# Fitting a nanobody to an anti-sigma factor antagonist, one substitution at a time

The target is a bacterial anti-sigma factor antagonist, possibly one domain of it. The binder is a nanobody, a single antibody domain that grips mainly through three loops, CDR1 to CDR3. Residues are numbered sequentially along each chain shown.

Target: MIEFNQESRDGVVVLTVKGRLDAVAAPELRPTIDQLVADKQKWVVFDLHELQMIDSSGVGAIVSLFKRLRMIGGDVKIACLTGQPKEIFRLLRLDRAFDIYDALDTAIAKLKK

Starting nanobody: QVQLVESGGGLVQAGGSLRLSCTASGYTFRFSTMAWYRQAPGKERELVAAINIFGLTDYADSVKGRFTISRDNTKNTVSLQMDSLKPEDTAVYYCNALLVNLRRLEAKAFWGQGTQVTVSS

This is the structural model for those sequences.
Amino acid sequence: MIEFNQESRDGVVVLTVKGRLDAVAAPELRPTIDQLVADKQKWVVFDLHELQMIDSSGVGAIVSLFKRLRMIGGDVKIACLTGQPKEIFRLLRLDRAFDIYDALDTAIAKLKK
Amino acid sequence: QVQLVESGGGLVQAGGSLRLSCTASGYTFRFSTMAWYRQAPGKERELVAAINIFGLTDYADSVKGRFTISRDNTKNTVSLQMDSLKPEDTAVYYCNALLVNLRRLEAKAFWGQGTQVTVSS
Repeated sequence: MIEFNQESRDGVVVLTVKGRLDAVAAPELRPTIDQLVADKQKWVVFDLHELQMIDSSGVGAIVSLFKRLRMIGGDVKIACLTGQPKEIFRLLRLDRAFDIYDALDTAIAKLKK
Repeated sequence: QVQLVESGGGLVQAGGSLRLSCTASGYTFRFSTMAWYRQAPGKERELVAAINIFGLTDYADSVKGRFTISRDNTKNTVSLQMDSLKPEDTAVYYCNALLVNLRRLEAKAFWGQGTQVTVSS
């Protein structure tokens, strides 16, 4: 199902999400998202290079974190978006709402500014 | 049958304000991305503002800070508040709905008839 990892790099939290982020899997990510917001972590990158599938539930989880971090002056960036998840973002016009980068290191560098 | 009906266009002096409204029917409004496009004479239709099902917005650079898109899912309306209007904003403004099928990775666009906005100098 879903695998995810959290690590910190230079004050930026990197959330790596693998596999399927759907209605079954999205609840498994929620405690991590809630904790990041509770800790007032401002800078998050989703590394999606191994994300194979996402649906509206998965998008909702990502958008929830984005909205909550923006309320405290933070931001979420997306890295390595390809395949079906990229098409979902395009169809929902999320590629216009998020800053999306082909490389993880680029996304991290943009947040450190 | 999907219907999008615009209102609120008209003639306004430069520096003035207008509020456009679009009422949608014939589909489940909260599951569509809504947008305003405009087309000036001799120019291509261009995106002005969009708001997706999550309430996230996107604006053309030329209108950022002056225009605000909003939606009311209880009234099935999308609105465009246009402040600090310039003669360059003169165009026919069209309401757009994008209904997506995420399983098929398909989208259908529906358009209103348009409403004229004229900004005099």

Nobody has measured binding here: the structures and the outcomes alike are computed predictions.

The site is mostly helical. Target residues Val59, Val63, Phe66, Ile88, Leu91 and Leu92 offer greasy surface, while Lys67, Arg93 and Arg96 add positive charge. In the starting model, binder CDR2 covers Val59 to Lys67 and reaches the arginines, with Asp58 paired to Arg96. CDR3 sets Val100, Leu102 and Leu105 against the leucine-rich part, and Thr33 of CDR1 touches Arg93. Each candidate below changes the working design, which is updated only when a candidate is predicted to bind better.

## 1. Phe54 to Tyr

What does a hydroxyl do at the tip of CDR2? Binder Phe54 lies against target Val59, Gly60 and Val63, and its backbone hydrogen-bonds to Lys67. The substitution is Phe54 to Tyr.

Result: the candidate is predicted to bind better and becomes the working design. Tyr54 keeps Val59, Val63 and the Lys67 bond, and its side chain adds a hydrogen bond to the backbone of Ser56. Tyrosine probably suits this spot by being aromatic and polar at once.

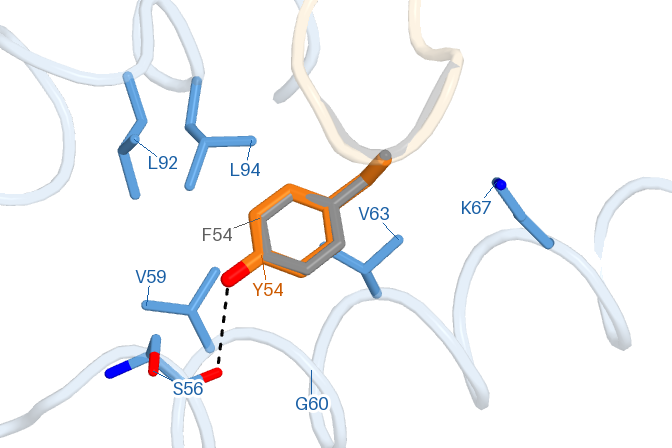
Phe54 to Tyr beside target residues Ser56, Val59, Val63 and Lys67, with the old side chain in gray, the new one in orange and the target's residues in blue. Here and below, any dashes link polar atoms that lie close in one sampled model; the discussion ignores those that don't recur across predictions.

## 2. Gly55 to Arg with Asp58 to Asn

What if CDR2 gains a positive charge and gives up a negative one? Binder Gly55 only grazes Lys67, while Asp58 forms salt bridges with target Arg93 and Arg96. The substitutions are Gly55 to Arg and Asp58 to Asn.

Result: predicted affinity is essentially unchanged, and the working design stays. The nanobody docks differently in this model: Arg55 finds no lasting partner, and Asn58 hydrogen-bonds to target Glu87. The new placement may make up for the lost salt bridges, though the pair cannot be separated.

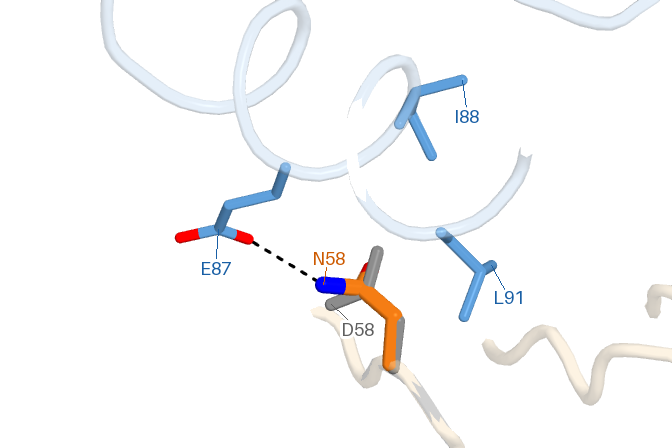
Asp58 to Asn near target residues Glu87, Ile88 and Leu91, with the old binder laid onto the new pose.

## 3. Leu99 to Arg with Ala107 to Ser

Do polar side chains in CDR3 matter where contact is sparse? Binder Leu99 has no lasting contact with the target, and Ala107 only brushes Leu91. The substitutions are Leu99 to Arg and Ala107 to Ser.

Result: the predicted effect is positive, and both changes are carried forward. Yet Arg99 still has no lasting target contact, and Ser107 meets Leu91 as lightly as alanine did. The contacts do not explain the gain, nor show which substitution brings it.

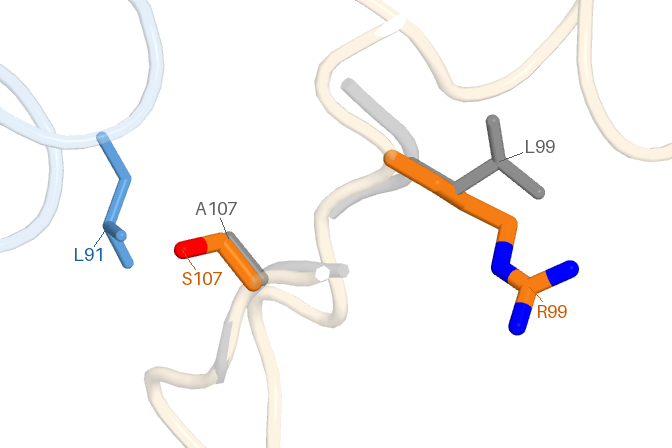
Leu99 to Arg and Ala107 to Ser in CDR3, with target residue Leu91.

## 4. Tyr54 to Asn with Leu98 to Phe

Can an aromatic ring move from CDR2 to CDR3? Binder Tyr54 hydrogen-bonds to the Ser56 backbone, covers Val59, Gly60, Val63 and Leu92, and holds Lys67 through its own backbone. Leu98 lightly touches Leu91. The substitutions are Tyr54 to Asn and Leu98 to Phe.

Result: the modelled interaction gets weaker, so the working design stays. The binder shifts to another placement, where Phe98 covers Ser56, Val59 and Leu92 but Asn54 merely grazes Arg93. Small, polar asparagine probably cannot replace tyrosine's greasy contact, though Phe98 may share the blame.

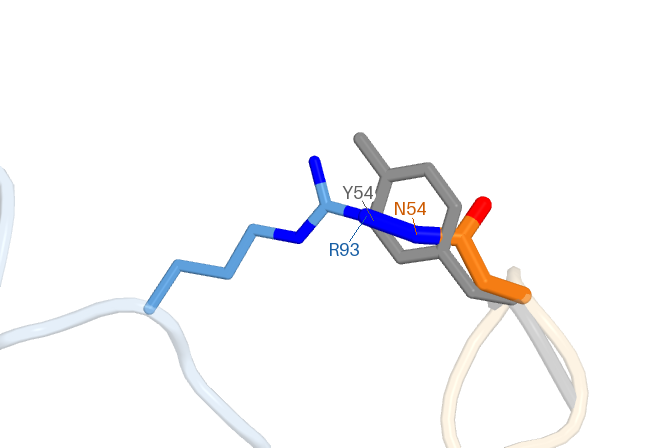
Tyr54 to Asn near target residue Arg93, with the old binder laid onto the new pose.

## 5. Asp58 to Lys with Val100 to Phe

What happens when the charge at position 58 is reversed? Binder Asp58 forms salt bridges with target Arg93 and Arg96, and Val100 rests on Leu91. The substitutions are Asp58 to Lys and Val100 to Phe.

Result: the pair is predicted to destabilize the complex severely, and neither change is kept. The model settles on no reliable placement, so new contacts cannot be read. Lysine would put positive charge near two arginines, a likely source of repulsion, but the part played by the bulkier Phe100 is unknown.

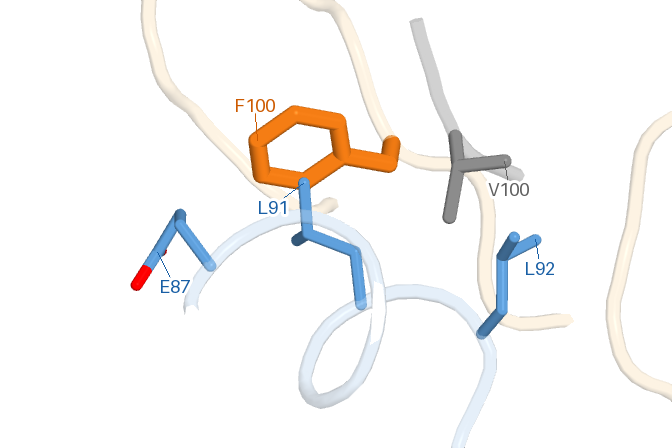
Val100 to Phe near target residues Glu87, Leu91 and Leu92, with the variant laid onto the earlier design's pose.

## 6. Tyr54 to Phe with Lys108 to Tyr

How much does the hydroxyl of Tyr54 matter in the working design? That side chain bonds to the Ser56 backbone and touches Val59, Gly60, Val63 and Leu92. CDR3 residue Lys108 has no lasting target contact. The substitutions are Tyr54 to Phe and Lys108 to Tyr.

Result: predicted affinity falls, and the working design is unchanged. Phe54 keeps Val59, Gly60, Val63 and the backbone bond to Lys67, but loses the Ser56 bond and Leu92. Tyr108 gains nothing lasting. The missing hydroxyl is a plausible reason, in line with the first candidate, though Tyr108 is not ruled out.

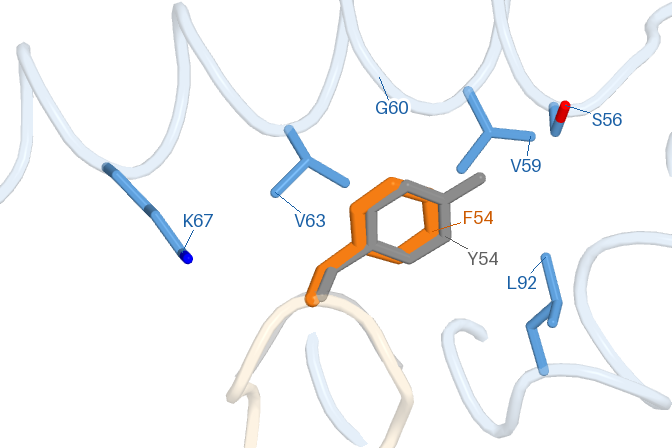
Tyr54 to Phe beside target residues Ser56, Val59, Val63, Lys67 and Leu92.

## 7. Ala50 to Pro with Gly55 to Leu

Is there room for larger, greasier residues in CDR2? Binder Ala50 lightly touches target Arg93, and Gly55 does the same to Lys67. The substitutions are Ala50 to Pro and Gly55 to Leu.

Result: this candidate is predicted to bind worse, and the working design stands. Pro50 has slight contact with Arg93 and Arg96, and Leu55 still only skims Lys67. Contacts this similar do not account for the loss.

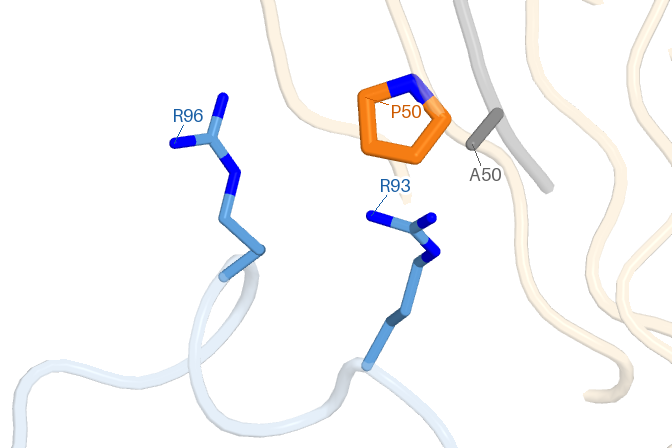
Ala50 to Pro beside target residues Arg93 and Arg96.

## 8. Ile53 to Val with Ser107 to Ala

What does trimming a greasy CDR2 side chain do? Binder Ile53 sits on target Leu92, and Ser107 in CDR3 has slight contact with Leu91. The substitutions are Ile53 to Val and Ser107 to Ala.

Result: the predicted effect is strongly negative, and neither change is adopted. The nanobody docks differently: Val53 has no lasting target contact, and Ala107 drifts lightly onto Gly60 and Val63. Smaller valine may hold this surface less well, but the pairing leaves the cause open.

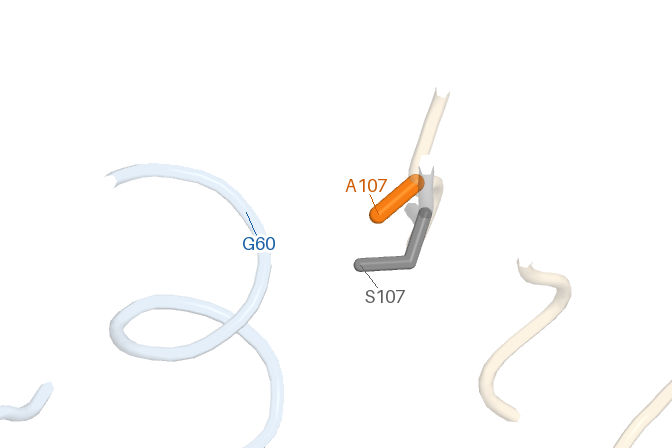
Ser107 to Ala near target residue Gly60, with the old binder laid onto the new pose.

## 9. Asn52 to Phe with Tyr54 to Leu

Could greasy contact replace hydrogen bonds in CDR2? The side chain of binder Asn52 bonds to the Leu92 backbone, while that of Tyr54 bonds to the Ser56 backbone and covers Val59, Gly60, Val63 and Leu92. The substitutions are Asn52 to Phe and Tyr54 to Leu.

Result: the modelled complex weakens, and the working design is kept. Phe52 lies on Arg93, Leu94 and Ala97, and Leu54 on Gly60 and Val63, with the backbone bond to Lys67 intact. Thr33 now bonds to the Leu92 backbone, and Ile53 reaches Val59 and Val63. These gains apparently do not repay the two lost side-chain hydrogen bonds.

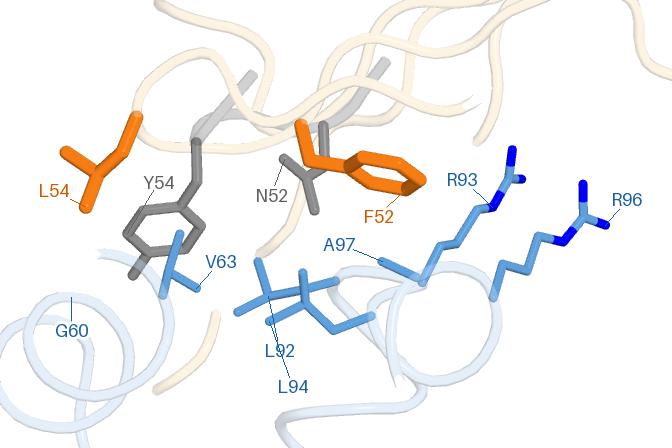
Asn52 to Phe and Tyr54 to Leu among target residues Gly60, Val63, Leu92, Arg93, Leu94 and Ala97.

## 10. Thr33 to Gln with Leu105 to Asn

What if two contact positions become more polar? Binder Thr33 touches target Arg93, and Leu105 covers Glu87, Ile88 and Leu91. The substitutions are Thr33 to Gln and Leu105 to Asn.

Result: the pair is predicted to destabilize the complex, so the working design remains. Gln33 bonds to the Leu91 backbone and touches Leu92, while Asn105 bonds to Glu87 but gives up Ile88 and Leu91. Polar asparagine is probably a poor match for that greasy surface, although the two effects are not separated.

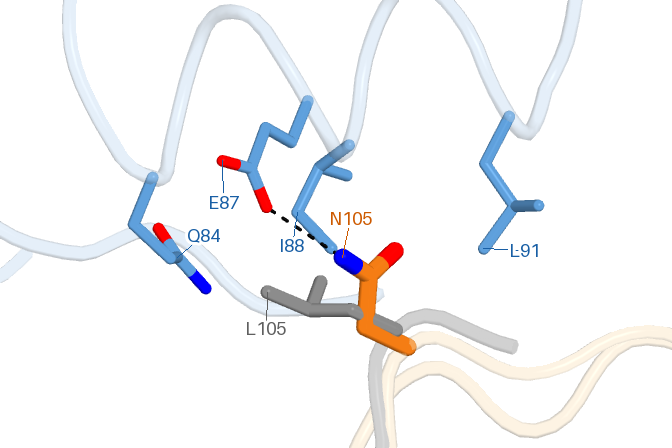
Leu105 to Asn near target residues Glu87, Ile88 and Leu91.

## 11. Ser32 to Ala with Glu106 to Thr

Does the rim of the interface care about polarity and charge? Binder Ser32 has no lasting target contact, and Glu106 only skims Leu91. The substitutions are Ser32 to Ala and Glu106 to Thr.

Result: the predictions show no real change, and the working design stays. Ala32 remains without a partner, and Thr106 touches Leu91 just as lightly, which fits a neutral outcome.

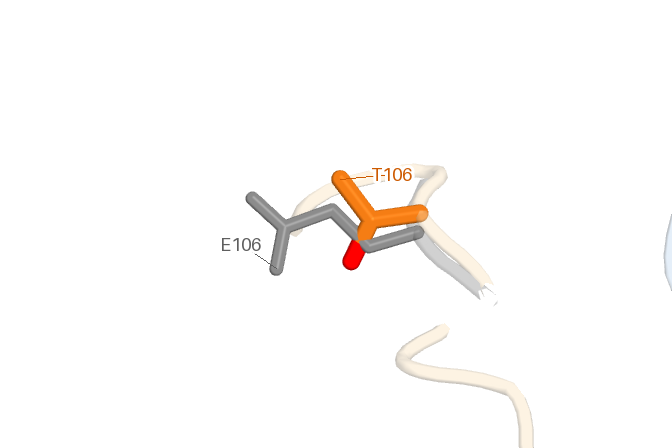
Glu106 to Thr in CDR3, with no target residue close enough to be drawn.

## 12. Phe29 to Gly with Leu98 to Ile

Do residues away from the main contacts matter? Binder Phe29 in CDR1 has no lasting target contact, and Leu98 in CDR3 lightly touches Leu91. The substitutions are Phe29 to Gly and Leu98 to Ile.

Result: predicted affinity rises, and both changes join the working design. Neither new residue has a lasting target contact. Elsewhere, Ile53 loses Leu92 and Tyr54 loses its bond to the Ser56 backbone, so the contacts do not explain the gain. That bond now looks helpful rather than essential.

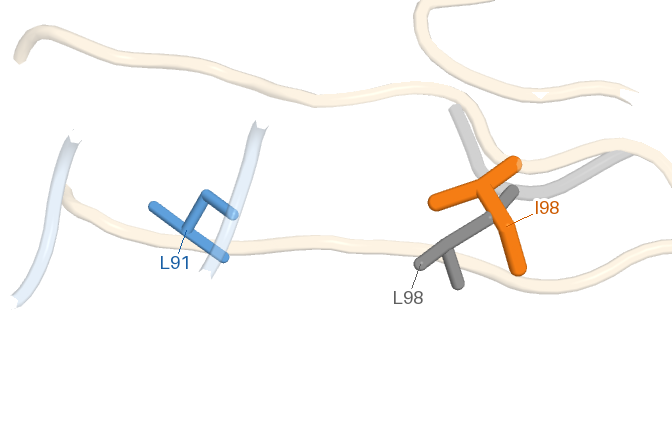
Leu98 to Ile in CDR3, with target residue Leu91.

## 13. Tyr54 to Val with Leu56 to Ile

Will branched, smaller side chains serve in CDR2? Binder Tyr54 now covers Val59 and Val63 and keeps its backbone bond to Lys67. Leu56 lies on Phe66, Lys67 and Ala97. The substitutions are Tyr54 to Val and Leu56 to Ile.

Result: the candidate is predicted to bind far worse and is not carried forward. No dependable placement emerges, so its contacts cannot be read. Losing the large aromatic ring is a likely contributor, but Ile56 could be another.

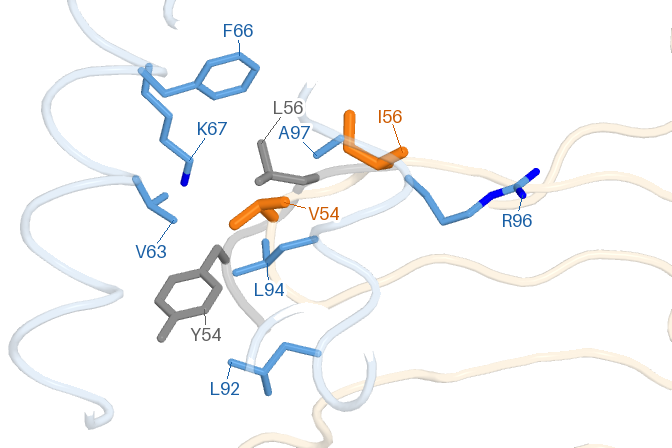
Tyr54 to Val and Leu56 to Ile near target residues Val63, Phe66, Lys67 and Ala97.

## 14. Glu106 to Thr

What does position 106 do on its own? Binder Glu106 still has only slight contact with target Leu91. The single substitution is Glu106 to Thr.

Result: predicted binding holds level, and the working design stays. Thr106 keeps the same faint touch on Leu91, so neither charge nor size seems to count for much here.

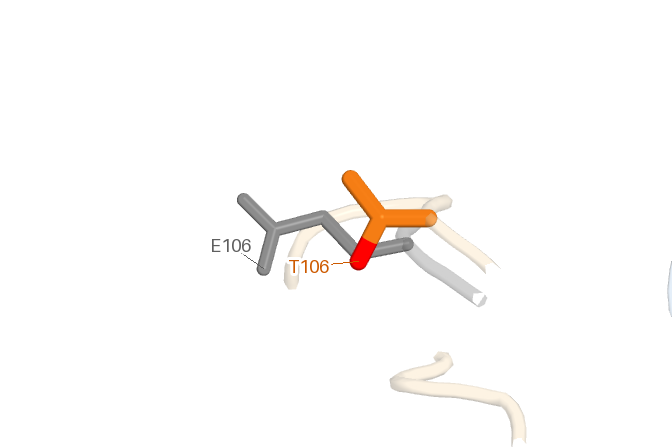
Glu106 to Thr in the updated design, with no target residue close enough to be drawn.

## 15. Asn52 to Phe

What does phenylalanine do at position 52 when Tyr54 is left alone? The side chain of binder Asn52 hydrogen-bonds to the backbone of target Leu92. The single substitution is Asn52 to Phe.

Result: the modelled interaction becomes much weaker, and asparagine stays. Phe52 covers Arg93 and Arg96, Ile53 gains Leu92 and Leu94, and Tyr54 gains Gly60. Against that, Ala50 loses Arg93, Leu56 loses Ala97, and Asp58 loses its salt bridge with Arg93. The lost polar and charged contacts probably outweigh the added greasy ones.

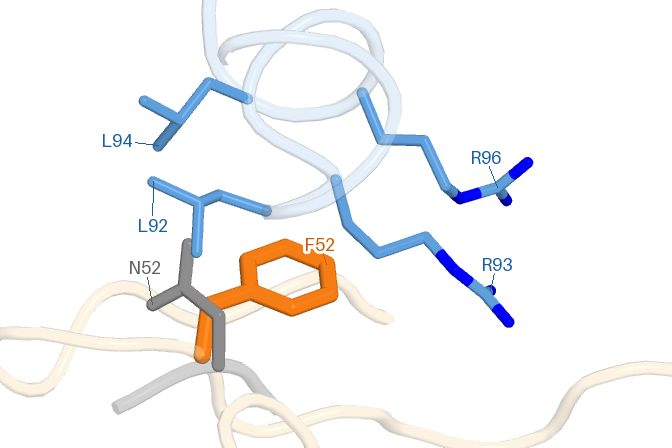
Asn52 to Phe among target residues Leu92, Arg93, Leu94 and Arg96.

## 16. Ser32 to Ala with Glu106 to Thr

Does the earlier rim pair behave differently in the updated design? Binder Ser32 now lightly touches target Leu91 and Leu92, and Glu106 grazes Leu91. The substitutions are again Ser32 to Ala and Glu106 to Thr.

Result: the predicted effect is neutral once more, and the working design is unchanged. Both new residues keep the same faint contacts, so little at the interface is altered.

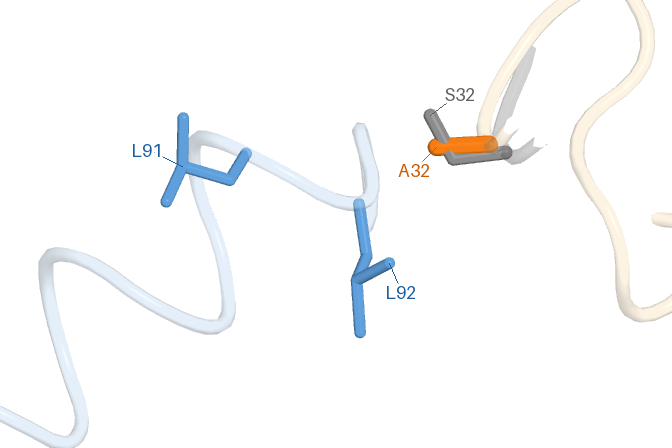
Ser32 to Ala in CDR1, with target residues Leu91 and Leu92.

## 17. Thr33 to Ala

Is the hydroxyl of Thr33 useful? This binder residue in CDR1 rests against target Arg93. The single substitution is Thr33 to Ala.

Result: the change is predicted to destabilize the complex, and threonine stays. Ala33 still touches Arg93, so the listed contacts do not explain the loss. Alanine's smaller size and missing hydroxyl are possible reasons.

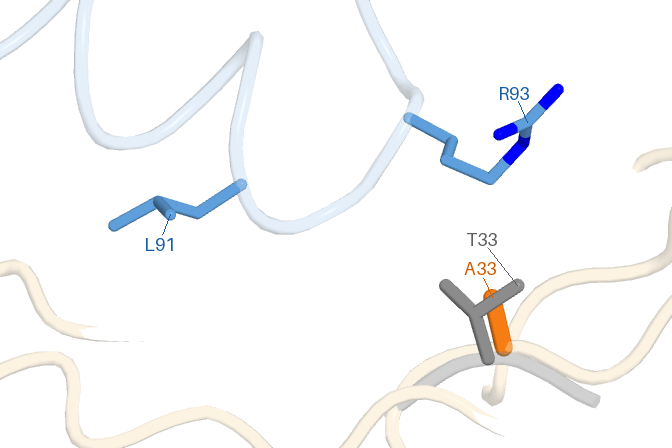
Thr33 to Ala in CDR1, with target residues Leu91 and Arg93.

## 18. Asn52 to Leu with Tyr54 to Val

Does a non-aromatic greasy pair suit the centre of CDR2? Binder Asn52 bonds through its side chain to the Leu92 backbone, and Tyr54 covers Val59 and Val63 while its backbone holds Lys67. The substitutions are Asn52 to Leu and Tyr54 to Val.

Result: predicted affinity drops sharply, and the working design stands. Leu52 lies on Arg93 and Leu94, while Val54 keeps Val63 and the Lys67 bond but loses Val59. Tyr37 gains a hydrogen bond to Arg93, yet Ala50 loses that arginine and Asp58 its salt bridge with it. Lost polar contacts and a smaller residue 54 probably both contribute.

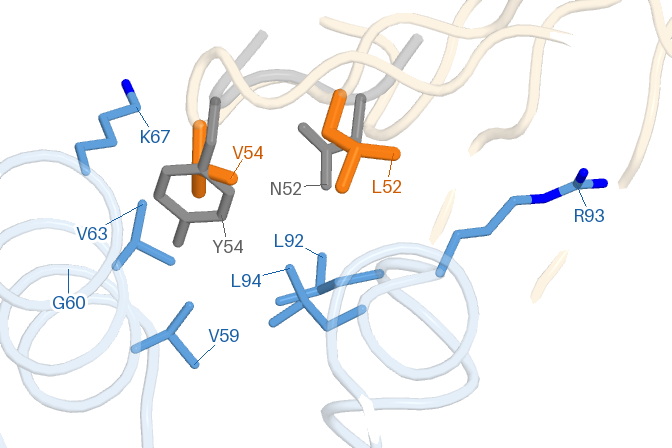
Asn52 to Leu and Tyr54 to Val near target residues Val59, Val63, Lys67, Leu92, Arg93 and Leu94.

## 19. Tyr54 to Glu with Gly55 to Trp

What if the aromatic ring moves one position along and a negative charge takes its place? Binder Tyr54 covers target Val59 and Val63 and bonds to Lys67 through its backbone, while Gly55 only skims Lys67. The substitutions are Tyr54 to Glu and Gly55 to Trp.

Result: the pair is predicted to bind much worse, and neither change is kept. Glu54 holds on to Val63 and the backbone bond but loses Val59, and Trp55 finds no lasting target contact. A charged side chain probably fits poorly beside the valines, though Trp55 may also do harm.

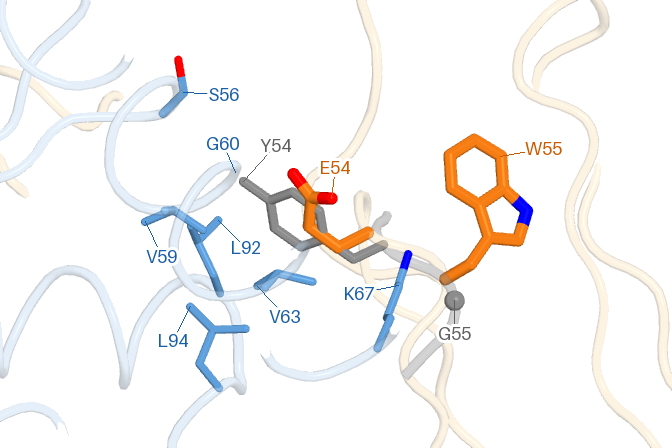
Tyr54 to Glu and Gly55 to Trp near target residues Val59, Val63 and Lys67.

## The final design

The overall best is the working design from candidate 12, which carries Phe29 to Gly, Phe54 to Tyr, Leu98 to Ile, Leu99 to Arg and Ala107 to Ser. It is predicted to bind far better than the starting nanobody.

Final nanobody: QVQLVESGGGLVQAGGSLRLSCTASGYTGRFSTMAWYRQAPGKERELVAAINIYGLTDYADSVKGRFTISRDNTKNTVSLQMDSLKPEDTAVYYCNAIRVNLRRLESKAFWGQGTQVTVSS

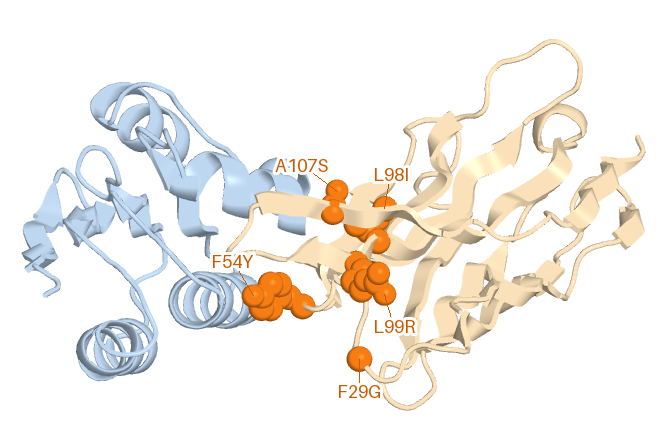
The whole final complex, with the target in pale blue, the binder in pale orange and the side chains that differ from the start as orange spheres.

## What this target wants from a binder

The predictions favor a CDR2 that combines greasy surface with a few well-placed polar groups. Position 54 asks for a large aromatic side chain, and tyrosine does best beside Val59 and Val63. Phenylalanine ranks lower, while asparagine, leucine, valine and glutamate all fare worse, though each of those four was tried only alongside another change.

Position 52 favors asparagine, which can bond to the Leu92 backbone; phenylalanine is costly even alone. Position 58 appears to want a negative charge facing Arg93 and Arg96. Lysine there coincides with a severe loss, but asparagine was tolerated in a different placement, so the case is not closed. Threonine at position 33 is favored over alanine.

In CDR3, greasy residues at 100, 102 and 105 cover the surface around Ile88 and Leu91. Asparagine at 105 came with a loss, but position 102 was never varied and 100 only with a charge reversal nearby. Leu56 likewise looks useful against Phe66 and Ala97, without an isolated test.

The predictions advise against filling position 55, where arginine, leucine and tryptophan brought no gain in any pair. Positions 32 and 106 seem free to vary. Finally, two of the three improvements came from pairs with little direct target contact, so residues beyond the main interface deserve attention even when the reason for their benefit stays unclear.